User: The target is a bacterial SnoaL-like domain-containing protein: MTPTAIALSLHRALEAGRSGDELRRYFAPDAVTVEHPNLVRPTGGRLALAEMLAASVAGAGLLAGQKYDVHAAVEAGATAILRLTWTGVIARDTGPYRAGDELVAHIAQFVETADGLITSIETFDCYEPMPSS

The starting binder is a nanobody: ELQLVESGGGLVQAGGSLTVSCAASGRTSSIFWMAWSRQAPGKERELVAGILNDGWTRYADTVKGRFTISRDNAKNTLYLQMNSLKPEDTAMYYCAAETMLSGLVFEPIDYWGQGTQVTVSG

Predicted complex (target, then binder):
């Protein structure tokens, strides 16, 4: 599978509500995720695969739905670079969010692969602001 | 990690005013949301007011127009100015903060202070 096809397959799994071990198949055992500073994660972060999978289980049910809308993809060898818009619908009240709230982020997603598996994902996430309260 | 310490609670007469404060220490730069919640005896904890790291605010309907939340990022301190206090506002007031663990998945991590008591006498 191409790096882009692998990345899109992960998006479909996330949209289907898969979490934890259901996501493991997309990743190399030593995979990492890197998120740069943004509205909801002001200092960004770096997670090893085990931490990311655990977070996916802990966060299960927070979203009623989510969508990855890919506008462009560029491949260079084992790298895919995707420009996309992510939309999430909140399932239950949590923090600043109420059930039914829609979150929108415009994302640059850099996906590195080896042997058909993701070795890293690096994201630059631009969230749209909260609506007037 | 992240620690929250409330102060400024006390006894006040109905119609009076009080400001409670919450000092945050530790990984304060990772906070995206801070809030005041309250719990009266025999009742469930309820959100009073919250503020996002960009200044966006939300208030419970029962306090809207009377309470003002604010945040001093230089001091890492959250404030709640409470005006026109009613006996129904009597509660333990808790400071809360949320951080987010991962960008691929949403998992909030909640931190809570120990609370500060506000008592409004009629």
């Amino acid at each position: 599978m191409t790096p882009t096809a692998i990345a899109l397959s992960l998006h479909r799994a996330l949209e289907a509500g898969r979490s934890g071990d259901e996501l493991r198949r997309y990743f190399a055992p030593d995979a990492v995720t890197v998120e740069h500073p943004n509205l909801v994660r002001p200092t960004g972060g770096r997670l090893a695969l085990a931490e990311m999978l655990a977070a996916s289980v802990a966060g299960a049910g927070l979203l009623a739905g989510q969508k990855y809308d890919v506008h462009a993809a560029v491949e260079a060898g084992a790298t895919a670079i995707l420009r996309l818009t992510w939309t999430g619908v909140i399932a239950r009240d949590t923090g600043p969010y109420r059930a039914g709230d829609e979150l929108v982020a415009h994302i640059a997603q850099f996906v590195e692969t080896a042997d058909g598996l993701i070795t890293s994902i690096e994201t630059f996430d631009c969230y749209e602001p909260m609506p007037s309260s | 990690e992240l620690q929250l310490v409330e102060s400024g609670g006390g006894l006040v007469q109905a119609g009076g005013s009080l400001t409670v404060s919450c000092a945050a220490s530790g990984r304060t730069s990772s906070i995206f949301w801070m809030a005041w919640s309250r719990q009266a005896p025999g009742k469930e904890r309820e959100l009073v007011a919250g503020i996002l790291n960009d200044g966006w605010t939300r208030y419970a309907d029962t306090v809207k127009g009377r309470f003002t939340i604010s945040r001093d990022n230089a001091k890492n301190t959250l404030y709640l100015q409470m005006n026109s206090l009613k006996p129904e506002d009597t509660a333990m007031y808790y400071c809360a903060a949320e951080t987010m663990l991962s960008g691929l998945v949403f998992e909030p991590i909640d931190y809570w202070g120990q609370g500060t008591q506000v008592t409004v006498s009629g």

How does it sit on the target?

Reply: Every structure and outcome here is a computed prediction, with no experiment behind it. Numbering runs sequentially along each chain, not by an antibody scheme.

The binder's Phe32 and Trp33 in CDR1, with Leu52, Asn53, Asp54, Trp56 and Arg58 in CDR2, cover target loops around Leu39, Pro96 and Met130. In CDR3, Val105 and Glu107 lie against the target helix carrying Ala55, while Phe106 sits among the target's Leu62, Trp86, Leu103 and Tyr127.

Each binder mutant is built from and compared with the template, meaning the best design so far.

User: What do D54P and L101I do?

Reply: Binder Asp54 rests on target Leu39, and binder Leu101 grazes target Arg41. The pair gives a large predicted loss, with no reliable pose. Proline may distort CDR2, but the two effects cannot be separated.

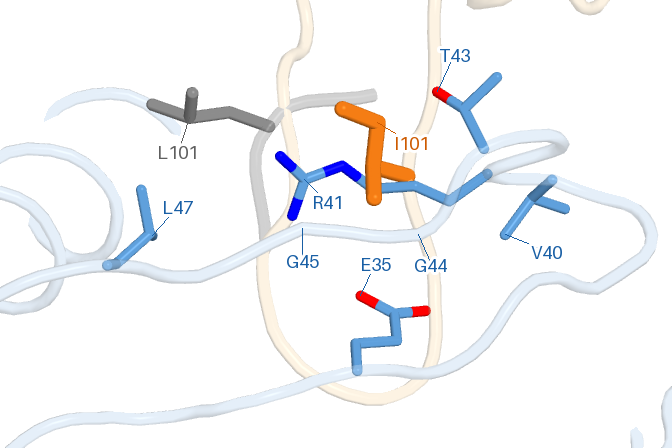
L101I laid onto the template's pose, with the old side chain gray, the new one orange, and target residues including Arg41 and Leu47 blue. These views use one predicted model apiece and draw its polar contacts as dashes; the discussion ignores those that don't recur across predictions.

User: And E98A with G103D?

Reply: Binder Glu98 hydrogen-bonds to the backbone of target Gly95, and the binder's Gly103 backbone to target Glu35. Predicted affinity is lower, and the placement is uncertain. Alanine cannot keep the side-chain bond, and aspartate might repel target Glu35.

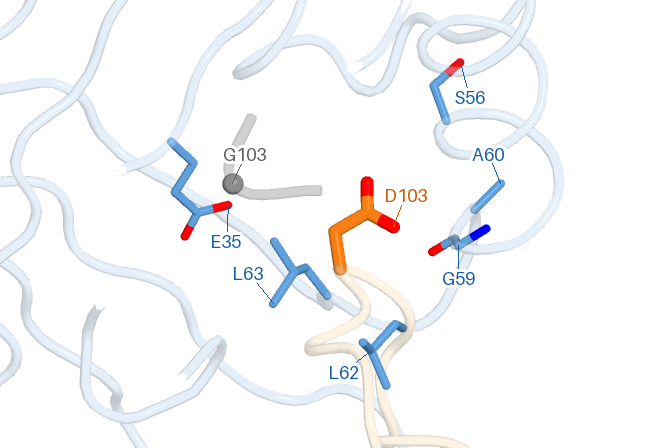
G103D laid onto the template's pose, near target Glu35, Ser56 and Leu62.

User: What about R58Q, L104W and E107L?

Reply: Binder Arg58 bonds to the target's Pro96 backbone and lies against the like-charged target Arg98. Binder Leu104 touches target Ile121, and binder Glu107 meets target Ala55, Ala58 and Gly59. This mutant is far inferior by the score. Without a dependable pose, crowding by tryptophan is only a guess.

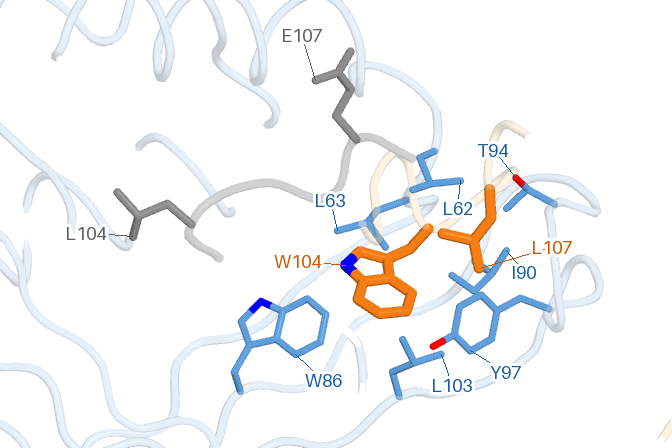
L104W and E107L laid onto the template's pose, near target Leu62, Trp86 and Tyr97.

User: How do S30T and I31Y fare?

Reply: Binder Ser30 and Ile31 both brush target Pro42, and the serine also brushes target Thr43. The result is a predicted loss. No clear pose emerges, and such light contacts do not explain why.

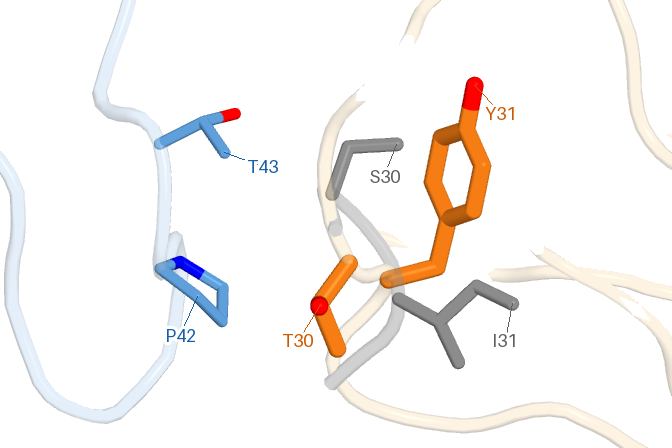
S30T and I31Y beside target Pro42 and Thr43.

User: What happens with L52M, E98Q and L101D?

Reply: Binder Leu52 contacts target Pro96 and Met130, while the binder's Glu98 bonds to target Gly95 and its Leu101 grazes target Arg41. Predicted affinity is about unchanged, so the template stays. The pose differs, however: binder Met52 meets target Ala58, Gly61 and Leu62, the glutamine skims target Ala55 and Ala58, and the aspartate has no steady partner. Similar outcomes can conceal different interfaces.

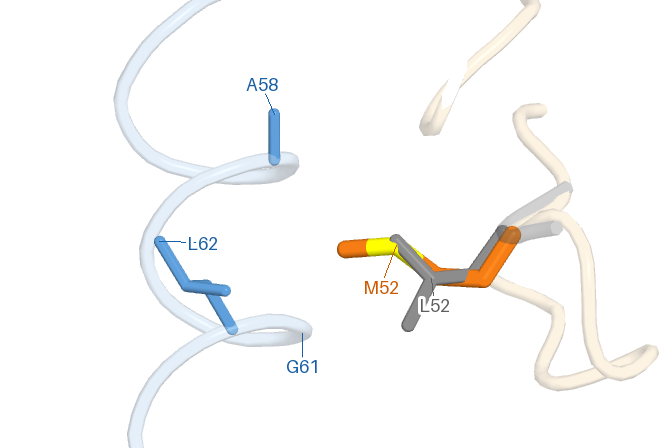
L52M near target Ala58, Gly61 and Leu62, with the template laid onto the mutant's pose.

User: And L52N with L101F?

Reply: The first leucine lies on target Pro96 and Met130, and the second just reaches target Arg41. Predicted affinity is much lower, with no trustworthy pose. Polar asparagine may suit that nonpolar patch poorly, though this pair alone cannot assign blame.

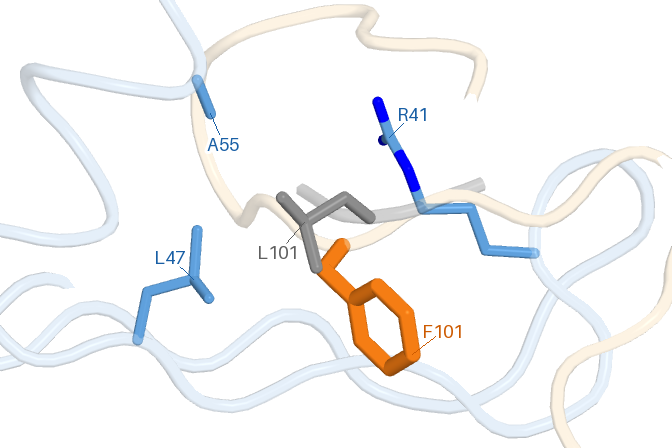
L101F near target Arg41, Leu47 and Ala55.

User: What does W33Y do?

Reply: Binder Trp33 lies against target Gly95 and Pro96. This single mutation brings a large predicted loss and leaves the pose unresolved. Tryptophan's broad double ring probably covers that loop in a way tyrosine cannot.

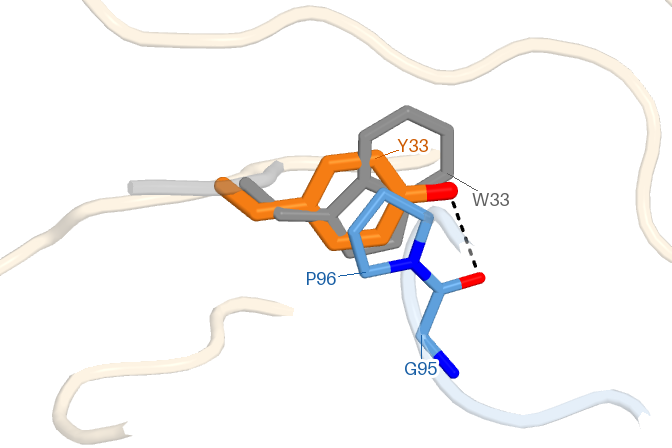
W33Y beside target Gly95 and Pro96.

User: How about F32N, E98M and V105G?

Reply: Binder Phe32 contacts target Val40, Pro42 and Pro96, binder Glu98 bonds to target Gly95, and binder Val105 touches target Ala55 and Ser56. By the score, the mutant is far inferior. It has no convincing placement, plausibly because it gives up two hydrophobic side chains and a hydrogen bond together.

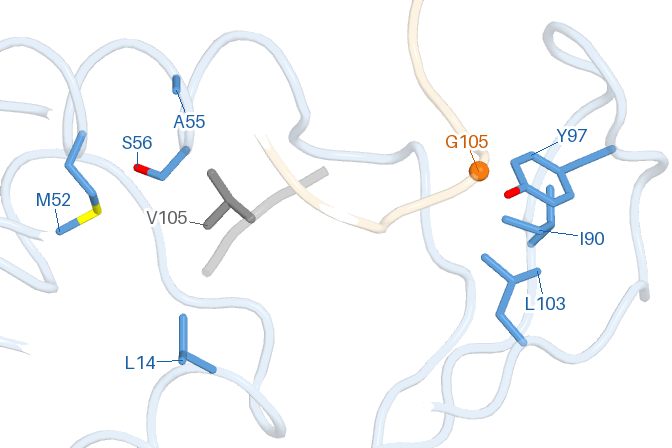
V105G laid onto the template's pose, near target Met52, Ala55 and Ser56.

User: What about L101F alone?

Reply: Binder Leu101 only grazes target Arg41. Replacing it gives a predicted gain, and this mutant becomes the template. The ring settles against that arginine, probably offering it a broader surface. Binder Phe32 trades target Pro42 for Leu39 and Tyr97, while binder Glu98 loses its bond to target Gly95. This result points to L52N as the likely problem in the earlier pair.

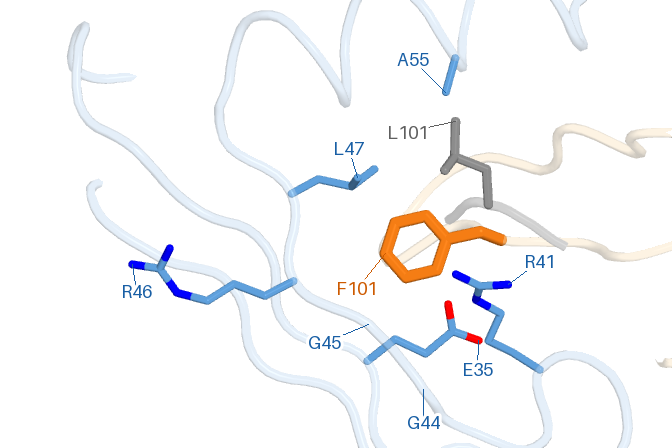
L101F among target Glu35, Arg41, Leu47 and Ala55.

User: What comes of L52M with V105F?

Reply: In this template, binder Leu52 touches target Pro96, and binder Val105 touches the target's Met52, Ala55 and Ser56. Predicted affinity is higher, so both mutations carry forward. The new methionine spans target Leu39, Pro96 and Met130, while the phenylalanine keeps valine's partners. Both may fill nonpolar space more fully, but neither is tested alone.

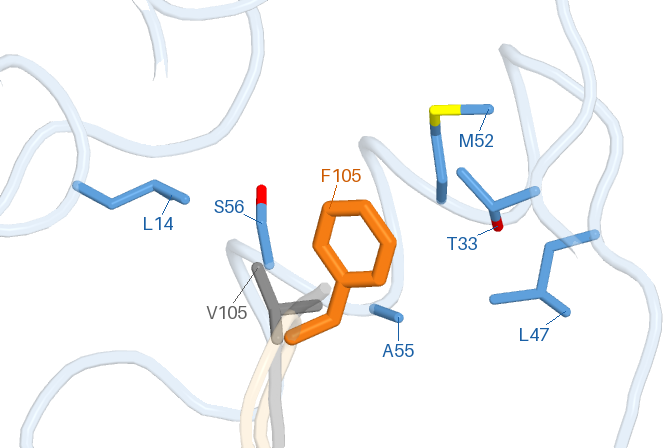
V105F near target Leu14, Met52, Ala55 and Ser56.

User: And T99E with M100P?

Reply: Binder Thr99 skims target Val40, Arg41 and Pro42, and binder Met100 leans on that arginine. The predicted loss is large. Proline contacts all three target residues and makes a backbone hydrogen bond to the arginine, while glutamate finds no steady partner and binder Asp54 leaves target Leu39. These contacts do not readily explain such a drop.

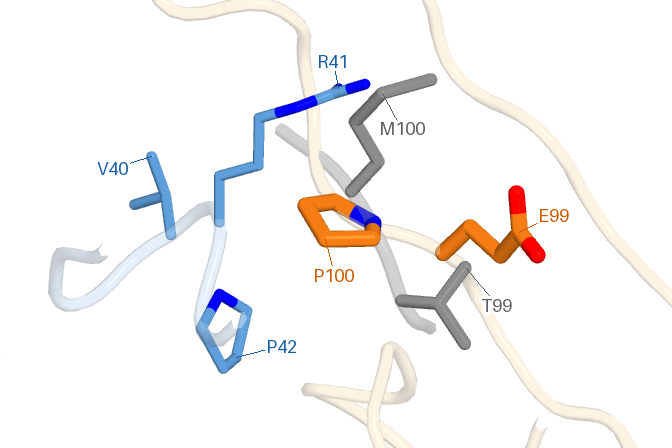
T99E and M100P beside target Val40, Arg41 and Pro42.

User: What do F32L, T99N and F101W do?

Reply: Binder Phe32 covers target Val40, Pro42 and Pro96, and binder Thr99 skims the target's Arg41 loop. Binder Phe101 is now modelled against target Ile90, Thr94, Tyr97 and Leu103, with a backbone bond to target Val40. Predicted affinity is far lower, and no pose is reliable. Losing one ring or enlarging the other could spoil the fit.

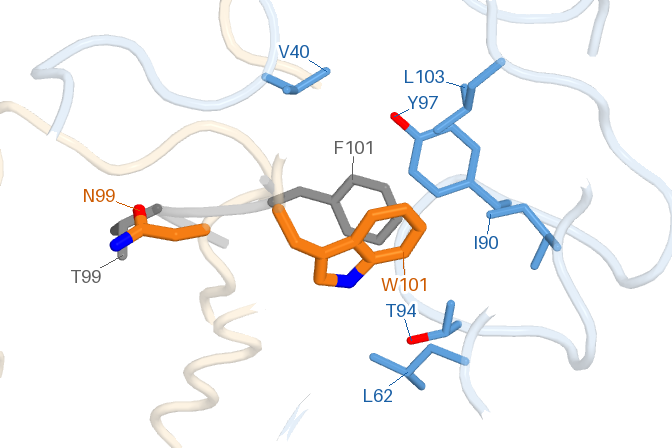
F101W and T99N near target Val40, Ile90 and Tyr97.

User: How does E98S fare?

Reply: Binder Glu98 currently makes only glancing contact with target Thr94, Gly95 and Pro96. The mutant is inferior by the score. Serine just brushes target Gly95, so its shorter reach may matter.

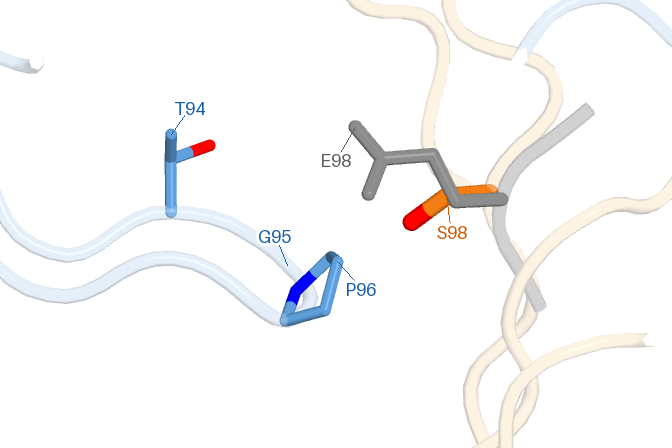
E98S beside target Thr94, Gly95 and Pro96.

User: What about G103R, E107F and P108I?

Reply: The binder's Gly103 backbone bonds to target Tyr127, its Glu107 lies on target Ala55 and Ala58, and its Pro108 on target Leu62. This mutant is superior by the score and becomes the template.

Binder Arg103 forms a salt bridge with target Asp125, hydrogen-bonds to target Tyr68, rests against target Trp86 and Tyr127, and bonds through its backbone to target Glu35. Binder Phe107 covers target Ala55, Ala58 and Gly59, while binder Ile108 lightly touches target Leu62 and Thr94. Arginine plausibly suits an acidic, aromatic pocket, and phenylalanine a helix face of small residues, but no single mutation can take the credit.

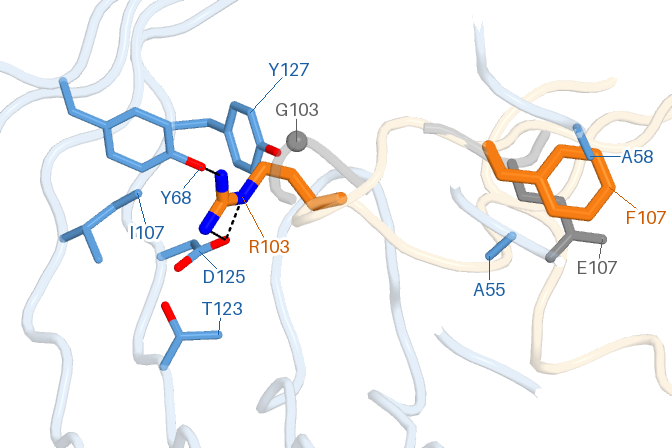
G103R and E107F with target Ala55, Ala58, Tyr68, Asp125 and Tyr127.

User: What does E98S do on this template?

Reply: Binder Glu98 now hydrogen-bonds to target Thr94 and the backbone of target Gly95. Here the predicted loss is large. Serine has no lasting contact, and the pose shifts, taking binder Phe32 off target Val40, Pro42 and Pro96. The same mutation probably costs more because the glutamate is now more engaged.

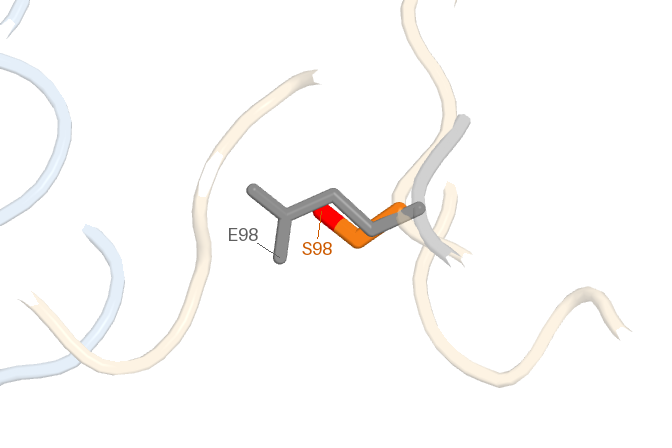
E98S with the template laid onto the mutant's pose and no target residue near enough to draw.

User: And N53R together with E98S?

Reply: Binder Asn53 bonds to the backbone of target Leu39, and binder Glu98 to target Thr94 and Gly95. Predicted affinity is much lower. Neither replacement holds a steady contact, and the pose moves. Since E98S alone is so costly, the arginine's share is unclear.

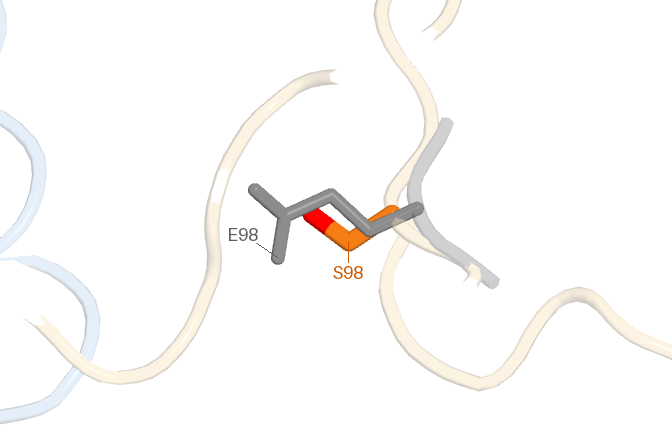
E98S in the double mutant, with the template laid onto its pose and no target residue within drawing range.

User: How about F32N, E98I and R103F?

Reply: Binder Phe32 covers target Val40, Pro42 and Pro96, binder Glu98 bonds to target Thr94 and Gly95, and binder Arg103 pairs with target Asp125. The combination is far inferior by the score. Asparagine bonds to the backbone of target Leu39 and Val40, isoleucine grazes target Gly95, and the new phenylalanine meets target Thr33, Gln109, Ile121 and Thr123. These contacts apparently cannot replace the original ring packing, hydrogen bonds and salt bridge.

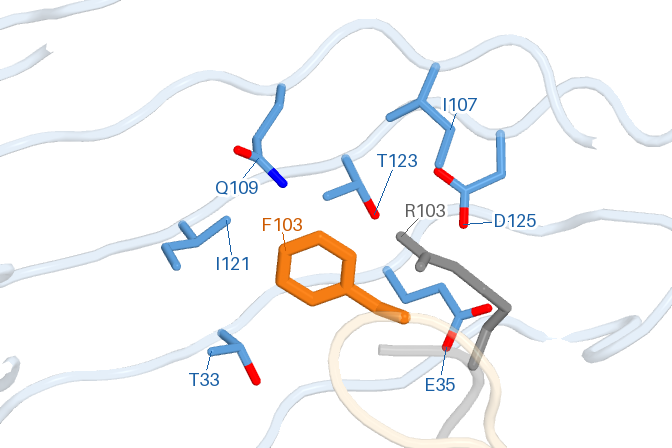
R103F among target Thr33, Gln109, Ile121, Thr123 and Asp125.

User: What does I108S do?

Reply: Binder Ile108 only brushes target Leu62 and Thr94. The mutation causes a large predicted loss. Serine has no steady partner, and binder Glu98 loses its packing against target Gly95. Those small changes hardly explain the size, though isoleucine may help support CDR3's shape.

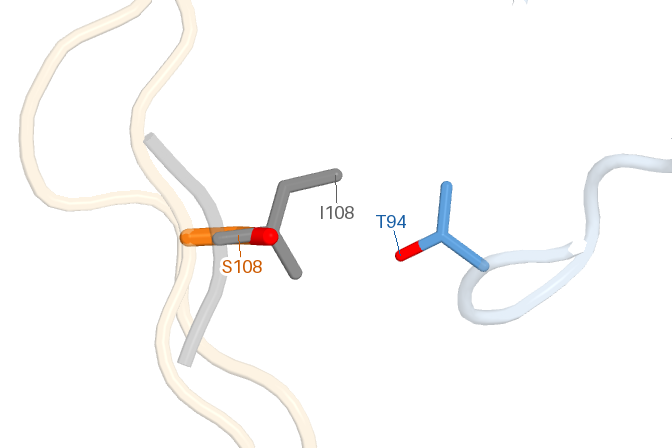
I108S near target Thr94.

User: Which design is best overall?

Reply: It carries L52M, L101F, G103R, V105F, E107F and P108I: ELQLVESGGGLVQAGGSLTVSCAASGRTSSIFWMAWSRQAPGKERELVAGIMNDGWTRYADTVKGRFTISRDNAKNTLYLQMNSLKPEDTAMYYCAAETMFSRLFFFIIDYWGQGTQVTVSG

Its predicted affinity is far higher than the starting design's, and its interface is modelled with confidence.

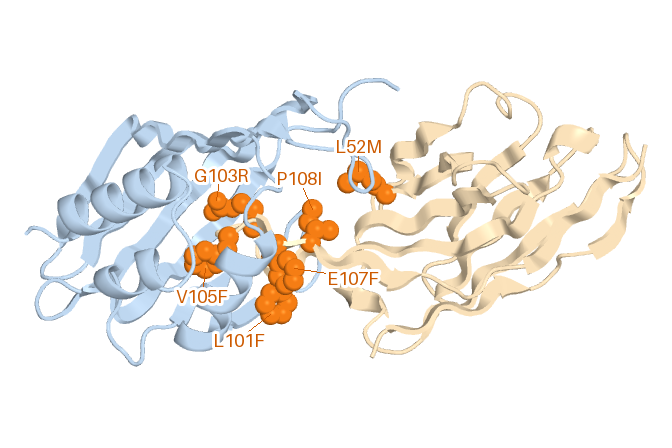
The final complex, with the target pale blue, the binder pale orange and side chains that differ from the start as orange spheres.

User: What does this target want from a binder?

Reply: The predictions favor an aromatic CDR3 around one well-placed positive charge. Binder Phe101, Phe105 and Phe107 gather around target Ala55, with the middle ring reaching target Leu14 and Leu23. Binder Phe106 sits among target Leu62, Leu63, Trp86, Ile90 and Leu103, and binder Arg103 pairs with target Asp125. Of these, only Phe101 has its benefit isolated.

Against the target loops, they favor binder Phe32, Trp33 and a hydrophobic residue such as methionine at 52, all meeting target Pro96. Binder Asn53 and Glu98 supply hydrogen bonds to the target's backbone.

The clearest things to avoid in the binder are tyrosine at 33, serine at 98 or 108, and probably asparagine at 52. Proline at 54 or 100 and removal of the ring at 32 are also suspect, though each appears only alongside other mutations.